The target is the 50S ribosomal protein L7/L12 from Bacteria candidate phyla.

Target sequence: MGKIIEGHFDGQNMIGPDGKTYPVPANYASKSKLIEGDTLKLTIATDGSFIYKQIGPIERKKLIARIELDNGQYVAVVGDNHYKVLYASVTYFKAQPGDEVTIVLPMSGEANWAAIEAVIGA

Starting minibinder sequence: EDELLQIFEEFLENFDSLRDEFLEFYQENGGRFSPEQLMEALQEYFQQFFQNGDDDDDDFEYLEDDNTFIMSARAPRRMFRDFLRFLRRQ

Predicted starting complex, target first:
Amino acid sequence: MGKIIEGHFDGQNMIGPDGKTYPVPANYASKSKLIEGDTLKLTIATDGSFIYKQIGPIERKKLIARIELDNGQYVAVVGDNHYKVLYASVTYFKAQPGDEVTIVLPMSGEANWAAIEAVIGA
Amino acid sequence: EDELLQIFEEFLENFDSLRDEFLEFYQENGGRFSPEQLMEALQEYFQQFFQNGDDDDDDFEYLEDDNTFIMSARAPRRMFRDFLRFLRRQ
Repeated sequence: MGKIIEGHFDGQNMIGPDGKTYPVPANYASKSKLIEGDTLKLTIATDGSFIYKQIGPIERKKLIARIELDNGQYVAVVGDNHYKVLYASVTYFKAQPGDEVTIVLPMSGEANWAAIEAVIGA
Repeated sequence: EDELLQIFEEFLENFDSLRDEFLEFYQENGGRFSPEQLMEALQEYFQQFFQNGDDDDDDFEYLEDDNTFIMSARAPRRMFRDFLRFLRRQ
């Protein structure tokens, strides 16, 4: 019997309706530019396949940031603000510390994570 | 919490051979690991896999038009067997 979980992206994983954390492949999150608050559906099919689908994206804003490596954690820096970015996003977009990038954030509210949209001047 | 284990319990229910492999491992190695140690190790191992996935893996498919990602059953099955192999070496 298959199982369907719908939840919200927390910047790295999905939080289900039961309050529990479910893994989200970082490659998927990076390519789809998932941000905190996006609604996802995870289907665990009867053959054991995991199927992820973005079913409710939230409104987004874009900023210019600089990529830095801070104690093993890649971050996007905008002024005094630091946003964590997925390692998979850095490798997918081929960003390096010191690069300027366009990042995506929730339109309103606080966020700890940002998605990379593009490297500027690449 | 045991969210990752819950997902893999659902997975194991659908694949009798993987369930048998886990039970055989546990019978051979049950004194070496507490249930809490196994859960923590499993979560850590598969979290690394989800964070370090290979775009060229034949078991992964990204359907760009639908913003859908498919991980075929072979990938989590392979990960679980690799996890058990890793634990046997400890």

All structures and binding effects here are predictions from assessing modelled interfaces, not measurements.

## Trial 1

Substituting the binder's phenylalanine 50 to leucine, alanine 73 to glycine and proline 76 to valine gives tighter computed binding than the starting design. Leu50 keeps target Pro25 but gives up Pro23 and a backbone hydrogen bond to Ala26. Gly73 loses a hydrogen bond to target Ser49, while Val76 packs against both Ser49 and Phe50. Binder Phe11 and Phe46 gain nonpolar contacts, so redistributed packing may outweigh the lost bonds. All three substitutions enter the reference, the best design so far.

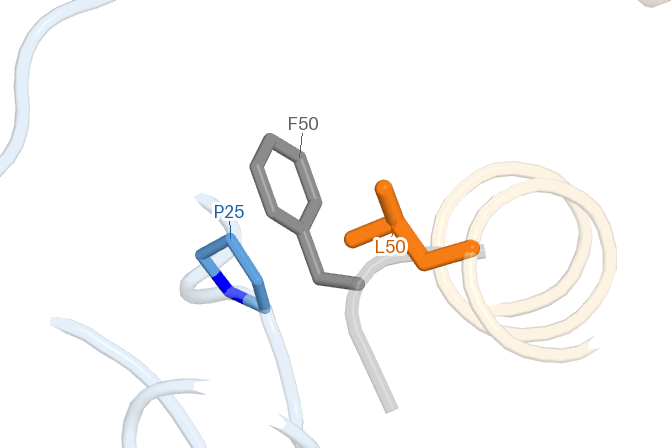
Phenylalanine 50 to leucine beside target Pro25, with the old side chain gray, the new one orange and the target blue. The close-ups each come from a single predicted structure, whose polar contacts are dashed; the text follows the consensus of the predictions, so the two can differ.

## Trial 2

With phenylalanine 69 to asparagine, methionine 71 to leucine and glycine 73 to serine, predicted recognition deteriorates. Asn69 preserves the strand's backbone pairing with target Tyr52 but no longer packs on that ring or Pro25, and the binder shifts. Leu71 adds packing on target Phe50 and Ser73 bonds to the Asp47 backbone, apparently too little to offset a small polar group in a hydrophobic site. The reference stays.

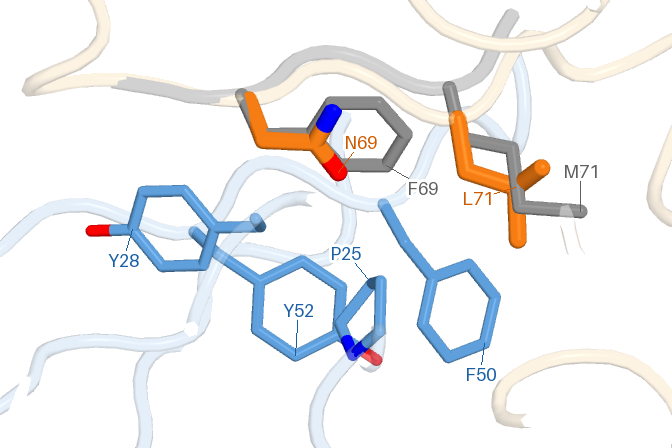
Phenylalanine 69 to asparagine and methionine 71 to leucine, with target Pro25, Tyr28, Phe50 and Tyr52.

## Trial 3

According to the model, methionine 39 to arginine, phenylalanine 69 to tryptophan and valine 76 to leucine likely leave binding unchanged. Trp69 covers target Pro25, Tyr28 and Tyr52 and also reaches Asn27, suggesting room for a larger ring, although the pose shifts. Arg39 loses target Thr21, and Leu76 retains only Phe50. None is kept.

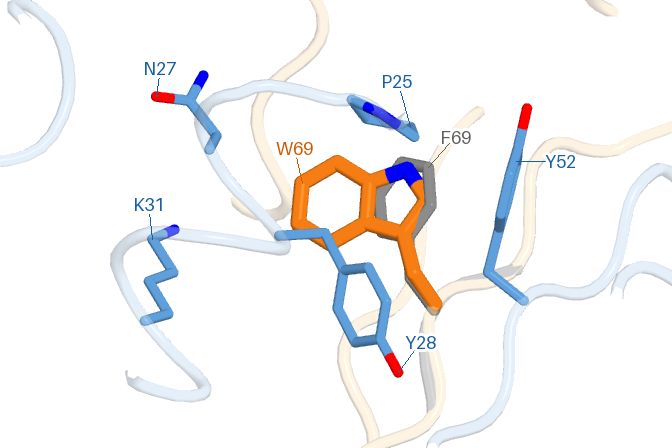
Phenylalanine 69 to tryptophan among target Pro25, Asn27, Tyr28 and Tyr52.

## Trial 4

Computed binding is essentially unaltered by glutamine 51 to histidine and phenylalanine 69 to methionine. In a shifted pose, His51 hydrogen-bonds to target Asn13, while Met69 holds Pro25 and Tyr28 and trades packing on Tyr52 for Asn27. Hydrophobic bulk at binder position 69 may matter more than aromaticity. The reference stands.

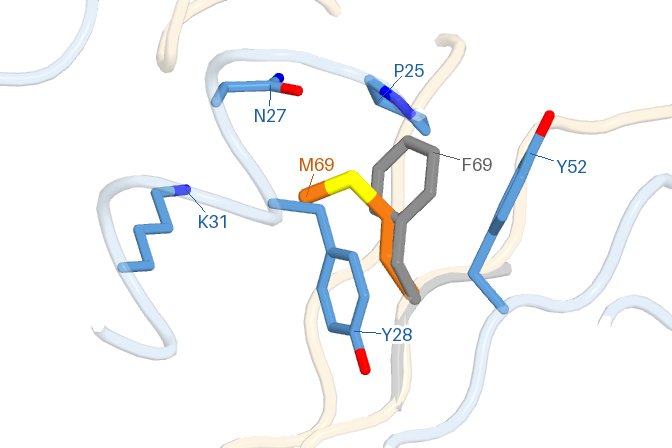
Phenylalanine 69 to methionine near target Pro25, Asn27, Tyr28 and Tyr52.

## Trial 5

Should phenylalanine 15 to isoleucine, glutamine 43 to lysine and phenylalanine 46 to leucine be introduced, recognition is expected to stay level. Ile15 still rests on target Gly48, and Lys43 adds a hydrogen bond to the Thr21 backbone. Leu46 keeps target Pro23 but exchanges Pro25 and Tyr52 for Phe50. Gains and losses appear to cancel, and the set is dropped.

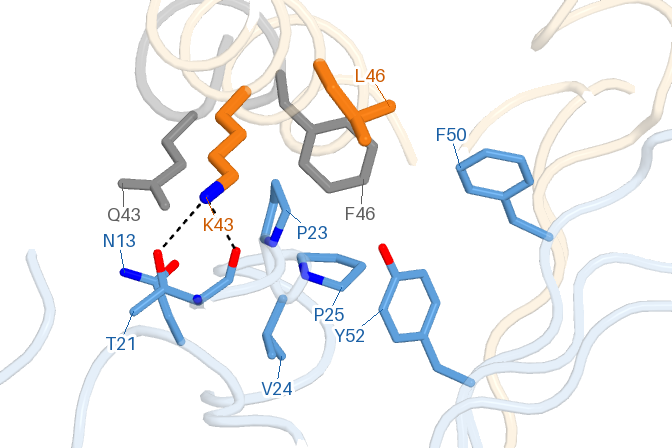
Glutamine 43 to lysine and phenylalanine 46 to leucine, with target Thr21, Pro23, Pro25 and Phe50.

## Trial 6

The model indicates that asparagine 14 to glutamine and aspartate 66 to glutamine probably have no effect on binding. Binder residue 14 only grazed target Thr46 and now makes no stable contact. Gln66 retains the backbone hydrogen bond to target Lys53, so a negative charge seems dispensable here. Neither is retained.

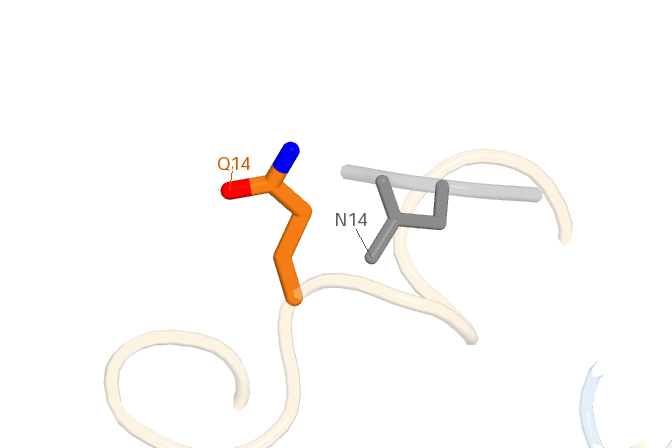
Asparagine 14 to glutamine, with no target residue near enough to draw.

## Trial 7

For methionine 71 to valine and glycine 73 to serine, the calculation gives similar binding. Val71 maintains backbone pairing with target Phe50 and adds packing there, and Ser73 again bonds to the Asp47 backbone. Serine's tolerance here further implicates Asn69 in trial 2. The reference is unchanged.

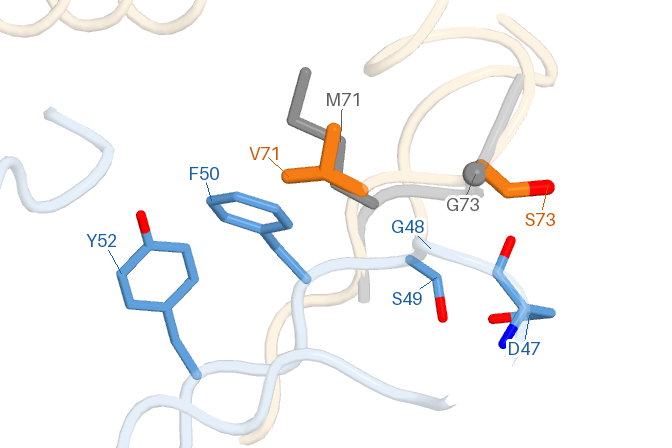
Methionine 71 to valine and glycine 73 to serine beside target Asp47, Gly48, Ser49 and Phe50.

## Trial 8

If glutamate 1 to methionine, phenylalanine 11 to tyrosine and tyrosine 62 to leucine are combined, predicted recognition holds steady. Binder residue 1 remains away from the interface. Tyr11 extends its packing from target Ile44 and Phe50 to Tyr22 and Pro23, with no evident benefit. Leu62 still lies against target Tyr28 and Lys31, suggesting that an aliphatic group can fill this role. None carries forward.

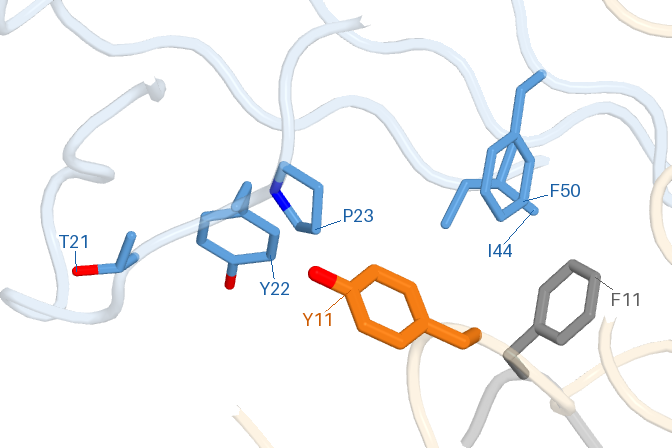
Phenylalanine 11 to tyrosine among target Tyr22, Pro23, Ile44 and Phe50.

## Trial 9

In the model, aspartate 55 to methionine and valine 76 to phenylalanine likely make little difference to binding. Met55 replaces a salt bridge to target Lys31 with packing on Asn27. Phe76 contacts target Phe50 but not Ser49, and binder Phe11 loses its packing as the pose moves. New contacts from binder Phe15, Gln47 and Met71 may compensate. The reference remains.

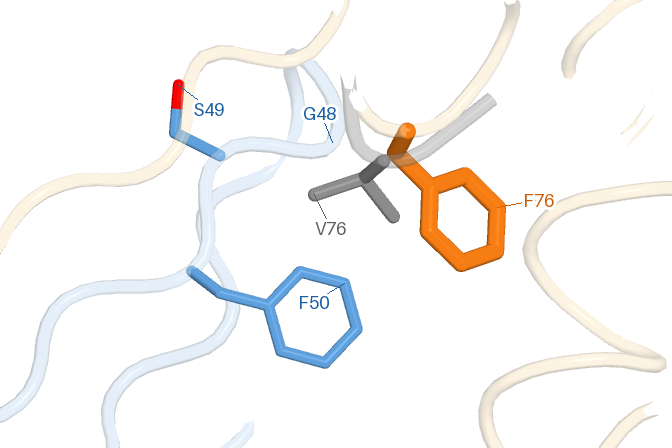
Valine 76 to phenylalanine near target Gly48, Ser49 and Phe50.

## Trial 10

Computed binding is far weaker with aspartate 66 to serine and phenylalanine 69 to histidine. The model cannot place the binder reliably, so the new contacts are unknown. The original residues bonded to target Lys53 and packed on Pro25, Tyr28 and Tyr52. A polar residue at binder position 69 is again suspect, though Ser66 may contribute. Both are discarded.

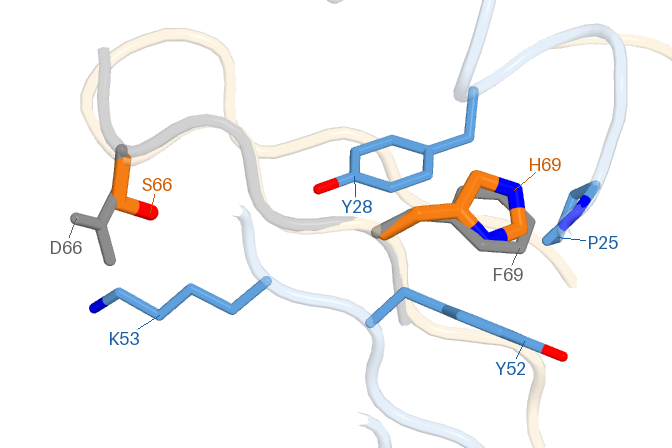
Aspartate 66 to serine and phenylalanine 69 to histidine, with target Pro25, Tyr28, Tyr52 and Lys53.

## Trial 11

Should aspartate 66 to histidine, threonine 68 to tyrosine and valine 76 to leucine be applied, recognition is predicted to deteriorate sharply. No dependable pose emerges to explain this. Leu76 was tolerated in trial 3, which points toward the other two. Binder Thr68 only brushed target Tyr28 and residues 51 to 53, and a ring there or at 66 might disturb the strand pairing. The reference stays.

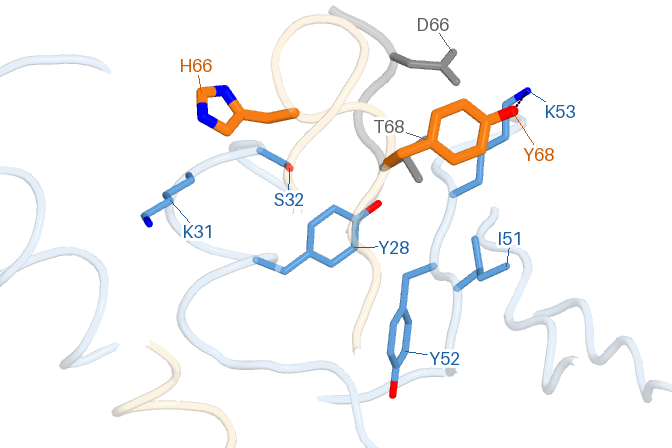
Aspartate 66 to histidine and threonine 68 to tyrosine near target Tyr28, Ile51, Tyr52 and Lys53.

## Trial 12

From the model, glutamate 3 to aspartate and phenylalanine 15 to leucine appear neutral for binding. Asp3 stays against target Lys20, conserving an acid beside a base. Leu15 largely withdraws from target Gly48, suggesting that this contact contributes little, while binder Arg77 gains a bond to the Asp47 backbone. Neither substitution is adopted.

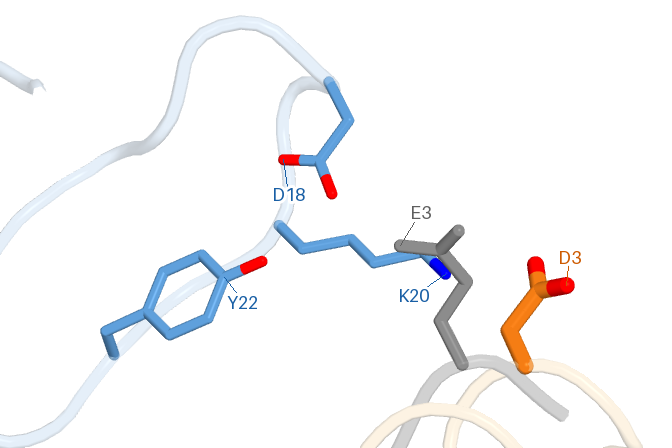
Glutamate 3 to aspartate beside target Asp18, Lys20 and Tyr22.

## Trial 13

Isoleucine 7 to glutamine and glutamine 47 to asparagine yield much tighter computed binding. Where Ile7 packed on target Tyr22, Gln7 lies along Lys20 and hydrogen-bonds to the Thr21 backbone, plausibly satisfying an exposed strand edge as a hydrocarbon cannot. The shorter Asn47 keeps its bond to the backbone of target Ala26 but loses Val24. Binder Asn14 also gains packing on target Gly48. The pair joins the reference.

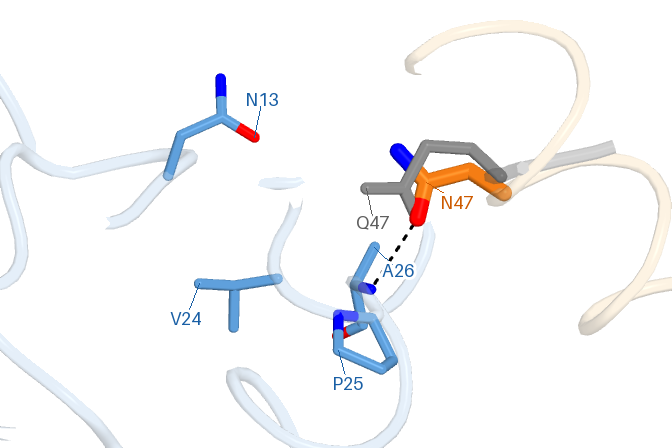
Glutamine 47 to asparagine near target Asn13, Val24, Pro25 and Ala26.

## Trial 14

With glutamate 3 to methionine, phenylalanine 15 to leucine and isoleucine 70 to threonine, recognition is expected to fall steeply. Met3 leaves target Lys20, and the smaller, more polar Thr70 scarcely reaches Ile51. Binder Asn14 and Asp66 also lose hydrogen bonds. Leu15 still meets target Gly48 and was tolerated earlier, making positions 3 and 70 the likelier causes. The reference stands.

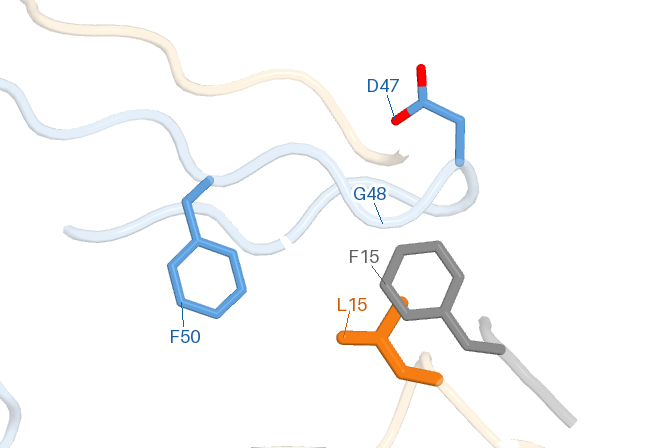
Phenylalanine 15 to leucine near target Asp47, Gly48 and Phe50.

## Trial 15

The model suggests that glutamate 3 to proline, asparagine 14 to phenylalanine and tyrosine 62 to arginine greatly diminish binding. Pro3 loses target Lys20 and may distort the first helix. Phe14 packs on target Lys3 and Ile44 but forfeits the hydrogen bond to the Ala45 backbone. Arg62 keeps its hydrogen bonds yet leaves target Tyr28 and brings positive charge beside Lys31. Any could be responsible, and none is kept.

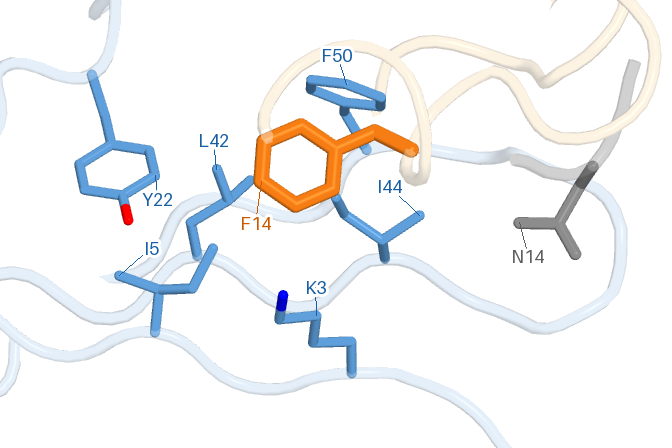
Asparagine 14 to phenylalanine near target Lys3, Ile5, Ile44 and Phe50.

## Trial 16

Weaker binding is computed for methionine 39 to leucine, aspartate 66 to tyrosine and isoleucine 70 to glutamate. Leu39 remains peripheral, while Tyr66 abandons target Lys53 for Lys31 and Ser32. Glu70 still touches target Ile51, but a carboxylate probably suits that nonpolar partner poorly. Binder Tyr62 and Asn67 lose hydrogen bonds, despite a new salt bridge from Glu64 to target Lys53. The reference is unchanged.

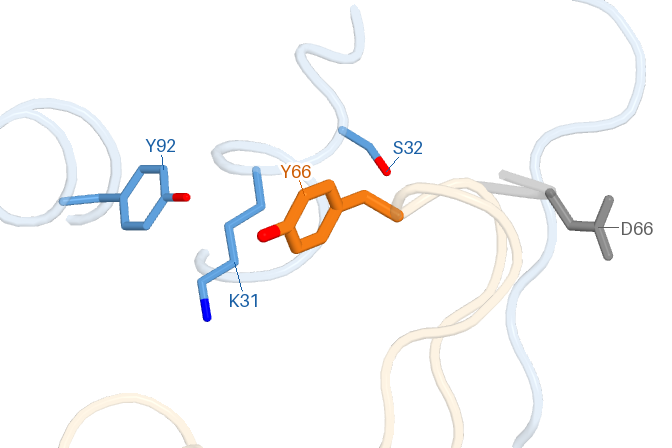
Aspartate 66 to tyrosine beside target Lys31, Ser32 and Tyr92.

## Trial 17

Should phenylalanine 46 to methionine, asparagine 47 to glutamine and aspartate 54 to glutamate be made, predicted recognition improves. Met46 keeps target Pro23 and Pro25 while releasing Tyr52. The restored Gln47 bonds to the backbone at both target Val24 and Ala26, and Glu54 forms a salt bridge with Lys31 that aspartate did not. Longer polar side chains may span these gaps better, and the reversal hints that Gln7 drove trial 13. All three enter the reference.

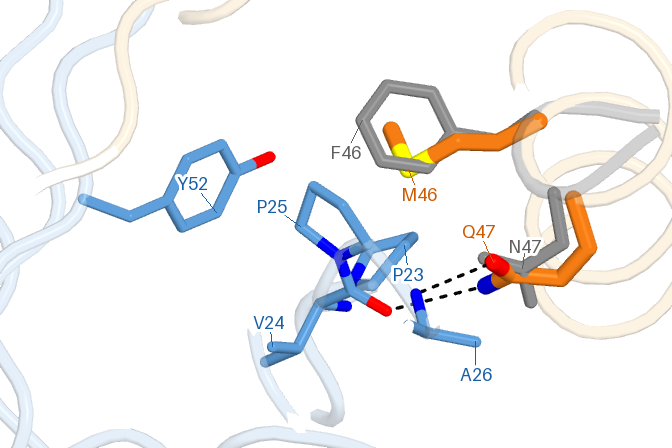
Phenylalanine 46 to methionine and asparagine 47 to glutamine along target Pro23, Val24, Pro25 and Ala26.

## Trial 18

By the model's account, glutamine 43 to phenylalanine, leucine 50 to methionine and asparagine 67 to aspartate likely reduce binding substantially. Phe43 replaces a hydrogen bond to target Asn13 with packing, and Met50 reaches target Phe50 as well as Pro25. Asp67 bonds to target Ser32 but loses Tyr28 and Gln54, while binder Gln7 loses Thr21. Added packing apparently cannot replace these polar anchors, and the set is dropped.

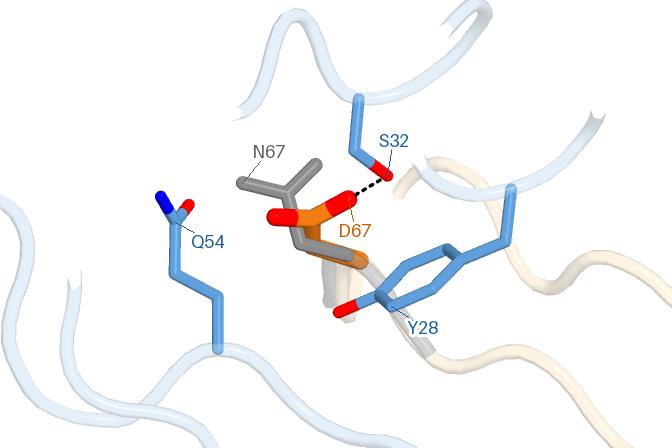
Asparagine 67 to aspartate among target Tyr28, Ser32 and Gln54.

## Final design and target preferences

The best design comes from trial 17 and is predicted, with a confident interface, to bind far better than the start. It carries Gln7, Met46, Leu50, Glu54, Gly73 and Val76.

Final sequence: EDELLQQFEEFLENFDSLRDEFLEFYQENGGRFSPEQLMEALQEYMQQFLQNGEDDDDDFEYLEDDNTFIMSGRAVRRMFRDFLRFLRRQ

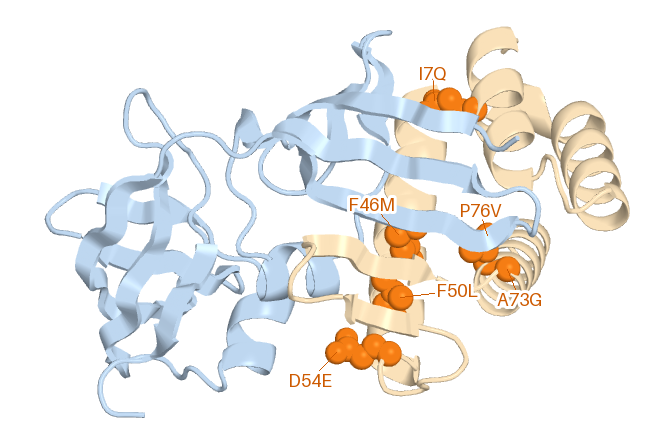
The final complex, with the target pale blue, the binder pale orange and side chains that differ from the start as orange spheres.

Because substitutions came in groups, individual preferences are inferred. The predictions favor a binder strand whose residues 67, 69 and 71 pair with the backbone of target Gln54, Tyr52 and Phe50. It works best with asparagine at 67, a large hydrophobic residue at 69 against target Pro25 and Tyr28, and isoleucine at 70 against Ile51. Nonpolar binder residues at 46 and 50 cover the target's Pro23 and Pro25, and those at 11 and 76 cover its Phe50.

Around this core, the predictions favor amides at binder positions 7, 14 and 47 for the target's exposed backbone, and acids at 3 and 54 near target Lys20 and Lys31. They disfavor polar replacements at 69 or 70, aspartate at 67, rings at 66 or 68, and trading hydrogen bonds at 14 or 43 for aromatic bulk.